The target is a PqqD family protein from an unclassified Rathayibacter.

Target sequence: MTTVDPGALDHAVWARSDQLAFVEDDTEAVLLDLLSPFPVPLVLKGTAHAIWRRLEHPSTTVEILAGLADEYGVPREVLEEDVLSFLLQLSTADVVHRLPSR

Starting binder: SKKIEVYIPAEPSAEEEFREVERLARRLFPGYEIRFRRVRRVNSRGEEADYLVVEFPDMEFTEENINRLFDFQREAMREAEEIRRRQ

Predicted structure:
């Protein structure tokens, strides 16, 4: 995996997969990719769940970072690498997709 | 208690699909309170799409119940697709 340049994805728009089954409560989400050859539930808790919740509607990387930074009371730079890494992991798992450029 | 929601993709104007999903939910989860609503969201292709949301206000978030809910969702999507194919 190539190293991620944080600035390169600032304006990328992320959306939840529409081929995804999920159940959710206040503390966690359990996701299942119905098209996966290995449909194993993915459990999201804590910060991962918070990122997931901010994708109820399509959102840019900058918007996700800003919302989490405000929620946690920290500068966005503190969260940037972890949030980007998580988004790319979700994209690799086909539960989140980067929308086409406008 | 916490609400559990299951999202099922639906076609616009899919009243028959909605009715079949409701029948299935009530058959598989007798004795549970079940609520249904429709929402519109932007899908992974950037297009607006409708979803049926099936809520279980009293269901506990346990491994057994989650597995039952996934089985329900999978079957509901299959039934909805079959209805669309007939049309």
């Amino acid at each position: 995996m190539t190293t991620v340049d944080p600035g390169a994805l600032d304006h990328a728009v992320w959306a939840r997969s529409d081929q995804l089954a999920f159940v959710e409560d206040d503390t966690e989400a359990v996701l299942l990719d119905l098209l996966s050859p290995f449909p194993v539930p993915l459990v999201l808790k804590g910060t991962a769940h918070a990122i997931w919740r901010r994708l109820e509607h399509p959102s840019t990387t900058v918007e996700i970072l800003a919302g989490l930074a405000d929620e946690y009371g920290v500068p966005r730079e503190v969260l940037e690498e972890d949030v980007l890494s998580f988004l790319l992991q979700l994209s690799t798992a086909d539960v989140v997709h980067r929308l086409p450029s406008r | 208690s916490k609400k559990i929601e299951v999202y099922i993709p639906a076609e616009p104007s899919a009243e028959e699909e909605f009715r079949e999903v409701e029948r299935l939910a009530r058959r598989l989860f007798p004795g549970y309170e079940i609520r249904f609503r429709r929402v519109r969201r932007v899908n992974s292709r950037g297009e607006e799409a409708d979803y049926l949301v099936v809520e279980f206000p009293d269901m506990e978030f346990t491994e057994e119940n989650i597995n039952r809910l996934f089985d329900f969702q999978r079957e509901a999507m299959r039934e909805a697709e079959e209805i669309r194919r007939r049309q």

All structures and binding effects here are computed, not measured.

In the starting binder, Arg41 lies near the target's like-charged Arg16, Arg45 grazes target Leu99, and helical Phe70 rests on target Ala21, Phe22, Val30 and Leu32. Is R41L/R45Q/F70L a gain, loss or wash?

Prediction: A loss. The mutant cannot be placed reliably, so no single change can be blamed. The starting design remains the current lead.

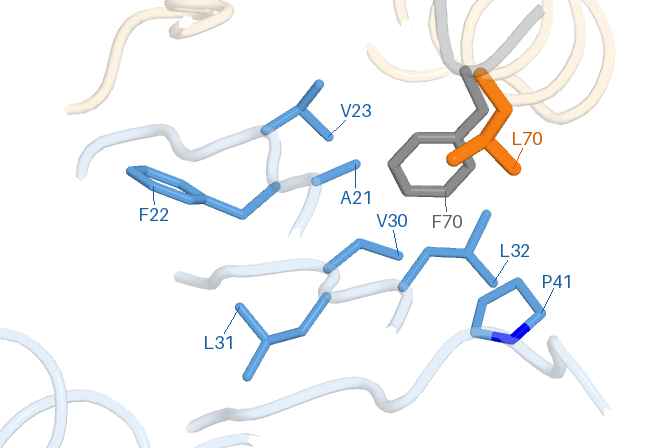
F70L, overlaid on the earlier pose near target Phe22, Val30 and Leu32, with the old side chain gray, the new orange and the target blue. Each close-up shows one of several predicted models, with close polar atoms joined by dashes; the text goes by what most predictions agree on, which may be fewer bonds.

The binder's strand residue Tyr7 touches target Phe22, and its helical Gln73 touches target Ala21. Is Y7H/Q73M expected to bind less well than the current lead?

Prediction: No, better, and it takes over. His7 adds a backbone hydrogen bond with target Phe22, binder Glu5 forms one with target Glu24, and Met73 covers target Ala21, Phe22 and Val23. Strand pairing and a greasier side chain may both help.

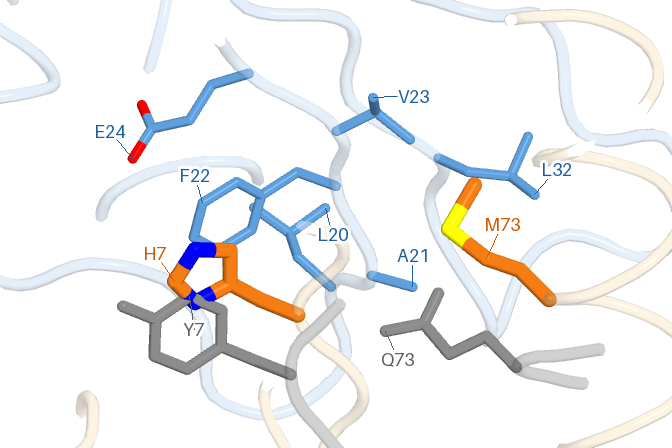
Y7H/Q73M beside target Ala21, Phe22 and Val23.

Binder Ile4 skims target Val23 and Glu24, while binder Glu5 pairs with that glutamate's backbone despite their like charges. Claim: I4T/E5K and the current lead have similar predicted binding. True or false?

Prediction: True, so the lead stays. Lys5 keeps the backbone bond and removes the repulsion, suggesting that charge matters little here.

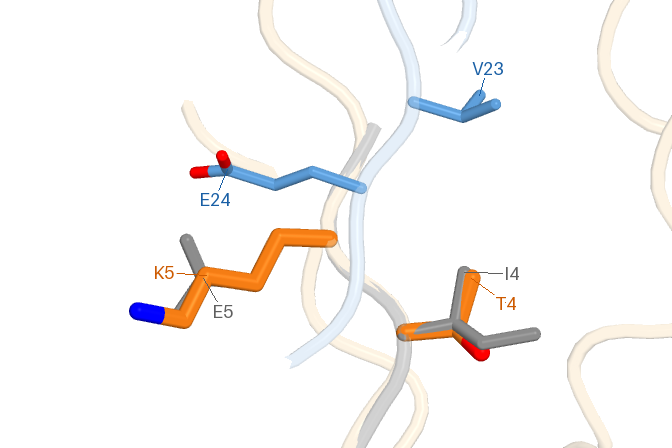
I4T/E5K beside target Val23 and Glu24.

The binder's Lys2, in a loop, forms a salt bridge with target Asp26, and Glu5 bonds to target Glu24. Quick check on K2Y/E5Q: gain, loss or wash?

Prediction: Loss. Tyr2 lies against target Asp25 without a salt bridge, and both Gln5 and His7 lack the earlier backbone bonds. Weaker strand pairing is a plausible cause.

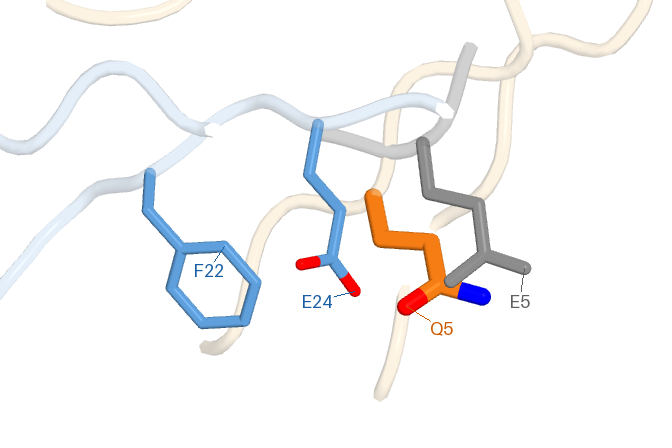
E5Q near target Phe22 and Glu24.

Binder Pro9 nestles against target Gln19, Leu20, Ala21 and Leu34, and loop residue Phe61 spans target Val23, Glu24, Asp25, Glu28 and Val30. Does P9L/F61G weaken predicted binding?

Prediction: Yes, and no dependable pose emerges. Losing proline's rigidity or the aromatic ring's surface could each be responsible.

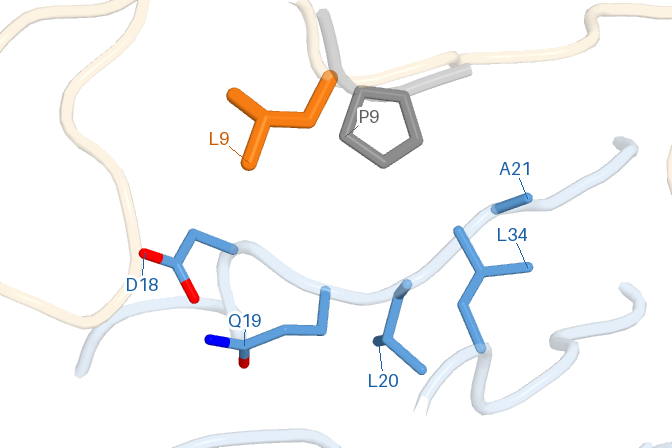
P9L, overlaid on the earlier pose near target Gln19, Leu20 and Ala21.

Asn43, on the binder's second strand, touches target Asp18. Claim: N43G leaves predicted binding about the same. True or false?

Prediction: False; it binds better and becomes the lead. Gly43 makes only glancing contacts, but neighbouring Ser44 gains a backbone hydrogen bond with target Arg16. Glycine's flexibility probably lets the backbones meet.

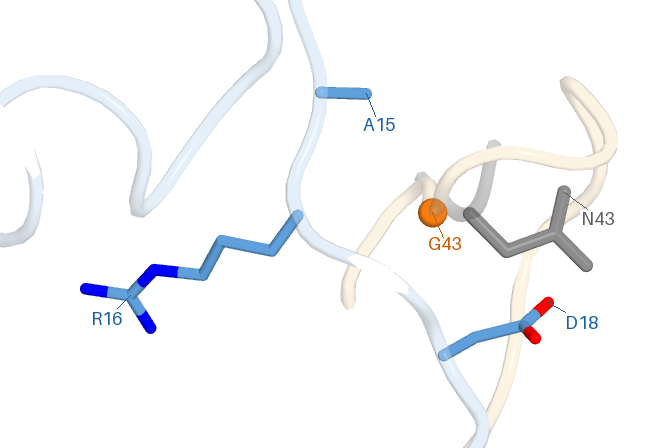
N43G near target Ala15, Arg16 and Asp18.

Binder Phe61 covers the patch around target Val23, and helical Met77 touches target Leu34. Is F61M/M77H a gain, loss or wash?

Prediction: A gain, and both changes are kept. Met61 retains target Val23, Asp25 and Glu28, while His77 still meets target Leu34. The contacts do not readily explain the improvement.

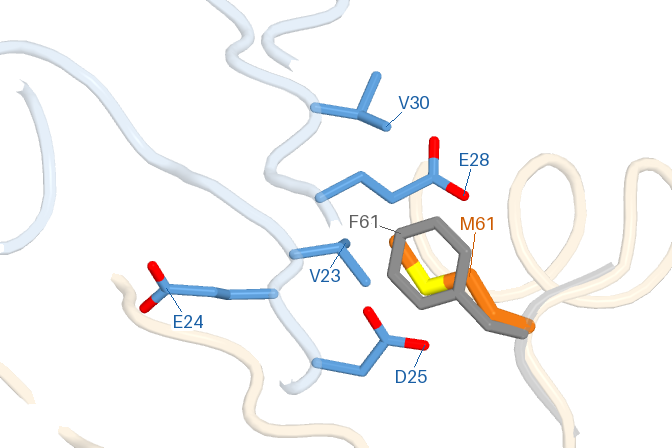
F61M beside target Val23, Asp25 and Glu28.

The binder's Ile4 only brushes target Val23 and Glu24, and its loop residue Ser13 has no lasting contact. Should I4T/S13D bind less well than the current lead?

Prediction: No, better, making it the new lead. Neither residue gains a contact, although binder Met61 now reaches target Val30 and Met73 reaches target Leu34. Any benefit seems indirect.

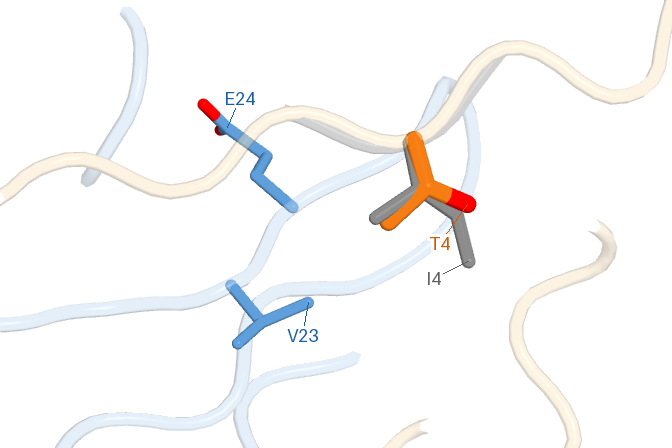
I4T beside target Val23 and Glu24.

Binder His7 pairs with target Phe22, Arg41 now forms a salt bridge with target Glu56, and His77 touches target Leu34. Claim: H7Y/R41F/H77N matches the current lead in predicted binding. True or false?

Prediction: False; it binds worse. Tyr7 and Asn77 preserve their contacts, but Phe41 can only lean against target Glu56. The missing salt bridge is a suspect, though it is not tested alone.

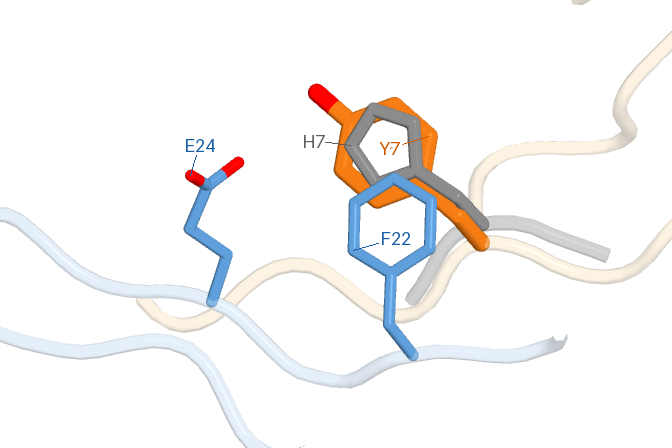
H7Y near target Phe22 and Glu24.

Arg74, in the binder's second helix, lightly touches target Leu32 and Leu34. Quick check on R74P: gain, loss or wash?

Prediction: Loss. Pro74 sits against target Leu34, but proline cannot donate a helical hydrogen bond and probably distorts the helix carrying Phe70, Met73 and His77.

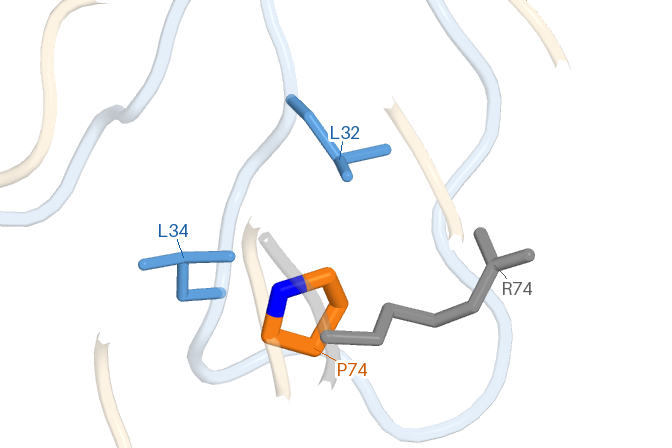
R74P beside target Leu32 and Leu34.

Binder Glu11 and Asp50 make no steady contact, and helical Ile66 just reaches target Val30. Is E11L/D50P/I66L expected to bind less well than the current lead?

Prediction: No, better, and all three carry forward. Leu66 settles against target Val23 and Val30, and binder Tyr51 gains a hydrogen bond to target Leu20's backbone. Leucine may fit the valines better, though Leu11 and Pro50 could contribute from outside the interface.

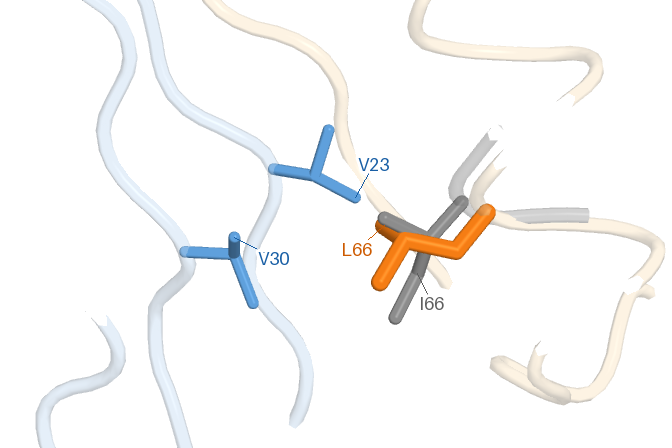
I66L beside target Val23 and Val30.

Binder Glu5 pairs with target Glu24, Phe70 covers target Val30, Leu32 and Pro41, and helical Glu81 has no regular partner. Claim: E5V/F70I/E81M and the current lead should bind about equally. True or false?

Prediction: True, and the lead is unchanged. Val5 keeps the backbone bond, and Ile70 holds target Val30 and Pro41 but misses Leu32. A smaller hydrophobic residue appears tolerable in this combination.

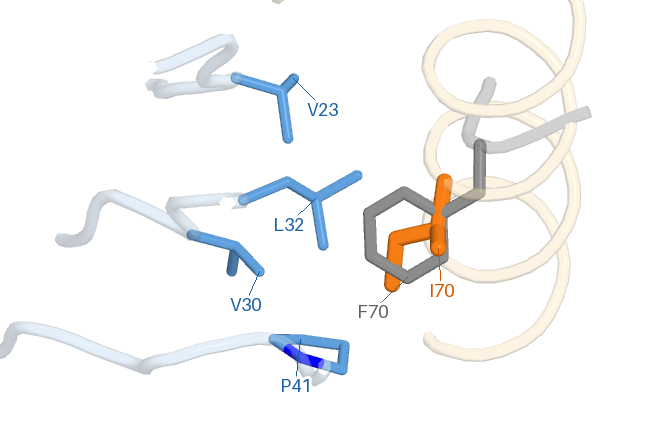
F70I near target Val30, Leu32 and Pro41.

The binder's Glu5 bonds to target Glu24, and its Arg41 lies between target Arg16 and Glu56. Is E5N/R41K a gain, loss or wash?

Prediction: A wash, so it is not adopted. Asn5 preserves the backbone bond and Lys41 the salt bridge, suggesting that either positive side chain will serve.

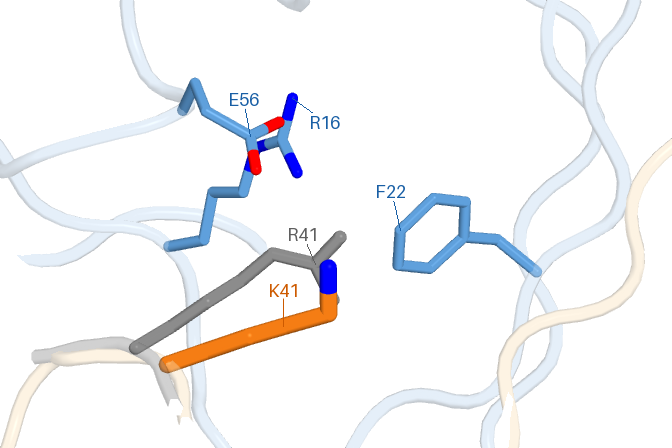
R41K near target Arg16 and Glu56.

Binder Thr4 skims target Val23, Glu24 and Asp25, and helical Leu69 rests on target Val23. Does T4W/L69F weaken predicted binding?

Prediction: Yes, greatly. Trp4 makes broader contact and Phe69 still meets target Val23, but binder Met61 and Leu66 lose that valine, and Phe70 loses target Leu32. The larger rings probably crowd out their neighbours.

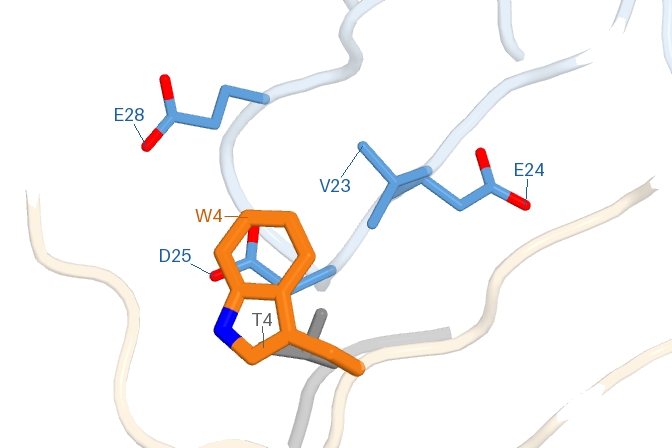
T4W beside target Val23, Glu24, Asp25 and Glu28.

Binder Arg41 bridges to target Glu56, Val42 touches target Pro58, and Met61 lies across target Val23, Glu24, Asp25 and Glu28. Claim: R41E/V42L/M61A leaves predicted binding about the same. True or false?

Prediction: False; it binds far worse. Leu42 keeps its contact, but Glu41 puts an acid near target Glu56, Ala61 scarcely reaches target Asp25, and binder Ser44 loses its bond to target Arg16. Lost charge pairing and lost packing may compound.

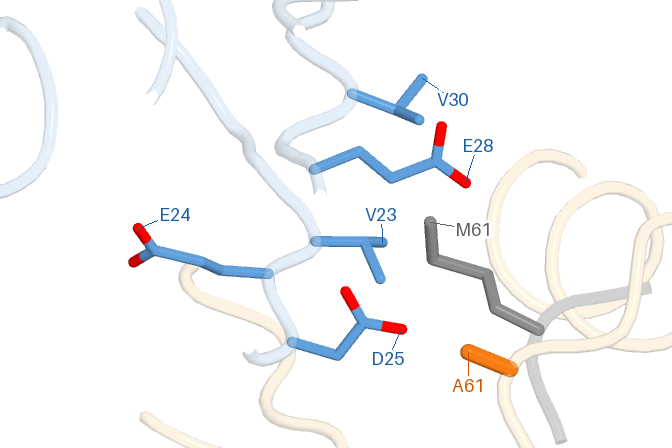
M61A near target Val23, Asp25 and Glu28.

Binder Val6 grazes target Phe22 and Val23, Arg41 pairs with target Glu56, and Glu81 makes no lasting contact. Quick check on V6F/R41W/E81I: gain, loss or wash?

Prediction: A large loss, with no trustworthy pose. Added bulk and removal of the positive charge are possible causes, but cannot be separated.

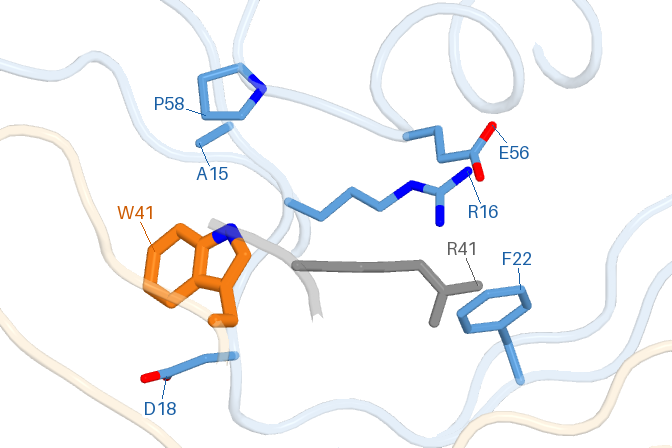
R41W near target Arg16 and Glu56.

The binder's Met61 covers target Val23 and the nearby acidic residues, while Leu66 touches target Val23 and Val30. Should M61S/L66F bind less well than the current lead?

Prediction: Yes. Phe66 keeps both valines, but Ser61 only brushes target Asp25. As with glycine and alanine, the side chain is probably too short, although none of the three is tested alone.

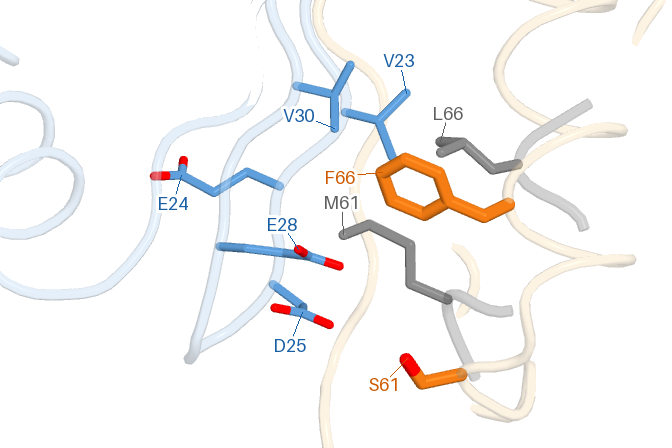
M61S/L66F near target Val23, Asp25 and Val30.

Binder His7 pairs with target Phe22, Pro9 fits against target Gln19, Leu20 and Ala21, and Val42 touches target Pro58. Claim: H7Y/P9R/V42L matches the current lead in predicted binding. True or false?

Prediction: False; it binds far worse and cannot be positioned with confidence. Tyr7 and Leu42 each kept their contacts in earlier mutants, so suspicion falls on replacing Pro9.

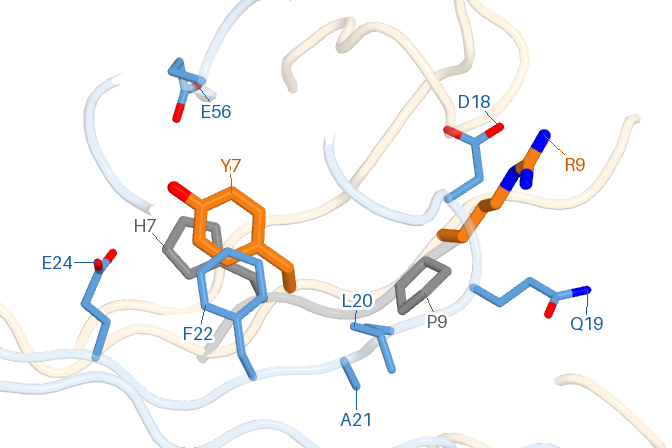
H7Y/P9R, overlaid on the earlier pose near target Leu20, Ala21 and Phe22.

The best design carries I4T/Y7H/E11L/S13D/N43G/D50P/F61M/I66L/Q73M/M77H. It is predicted to bind far better than the start, with a confidently modelled interface.

Final binder: SKKTEVHIPALPDAEEEFREVERLARRLFPGYEIRFRRVRRVGSRGEEAPYLVVEFPDMEMTEENLNRLFDFMREAHREAEEIRRRQ

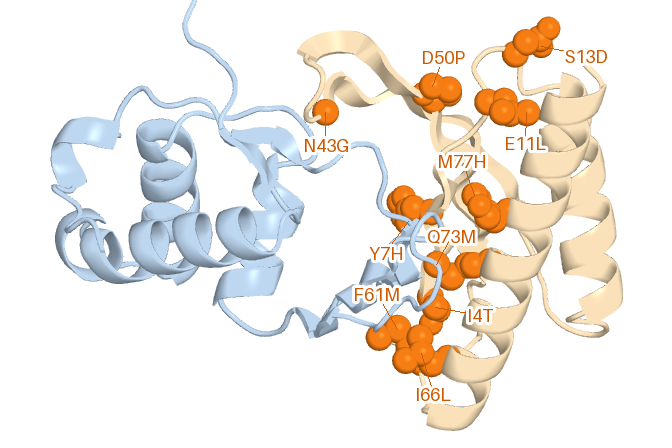
The final complex, with the target pale blue, the binder pale orange and side chains that differ from the start as orange spheres.

The predictions favor a binder that pairs backbones with target Phe22 and Glu24 through positions 7 and 5, followed by proline at 9. Several side chains serve at 5, provided the pairing survives. Target Val23, Val30 and Leu32 suit hydrophobic cover from Met61, Leu66, Leu69, Phe70 and Met73, with His77 against target Leu34. Glycine at binder position 43 appears to help Ser44 reach target Arg16, and arginine or lysine at 41 complements target Glu56.

The predictions disfavor proline at helical position 74. On the less certain evidence of combined changes, they also argue against replacing Pro9, shrinking residue 61, removing the positive charge at 41, or placing large rings at both 4 and 69.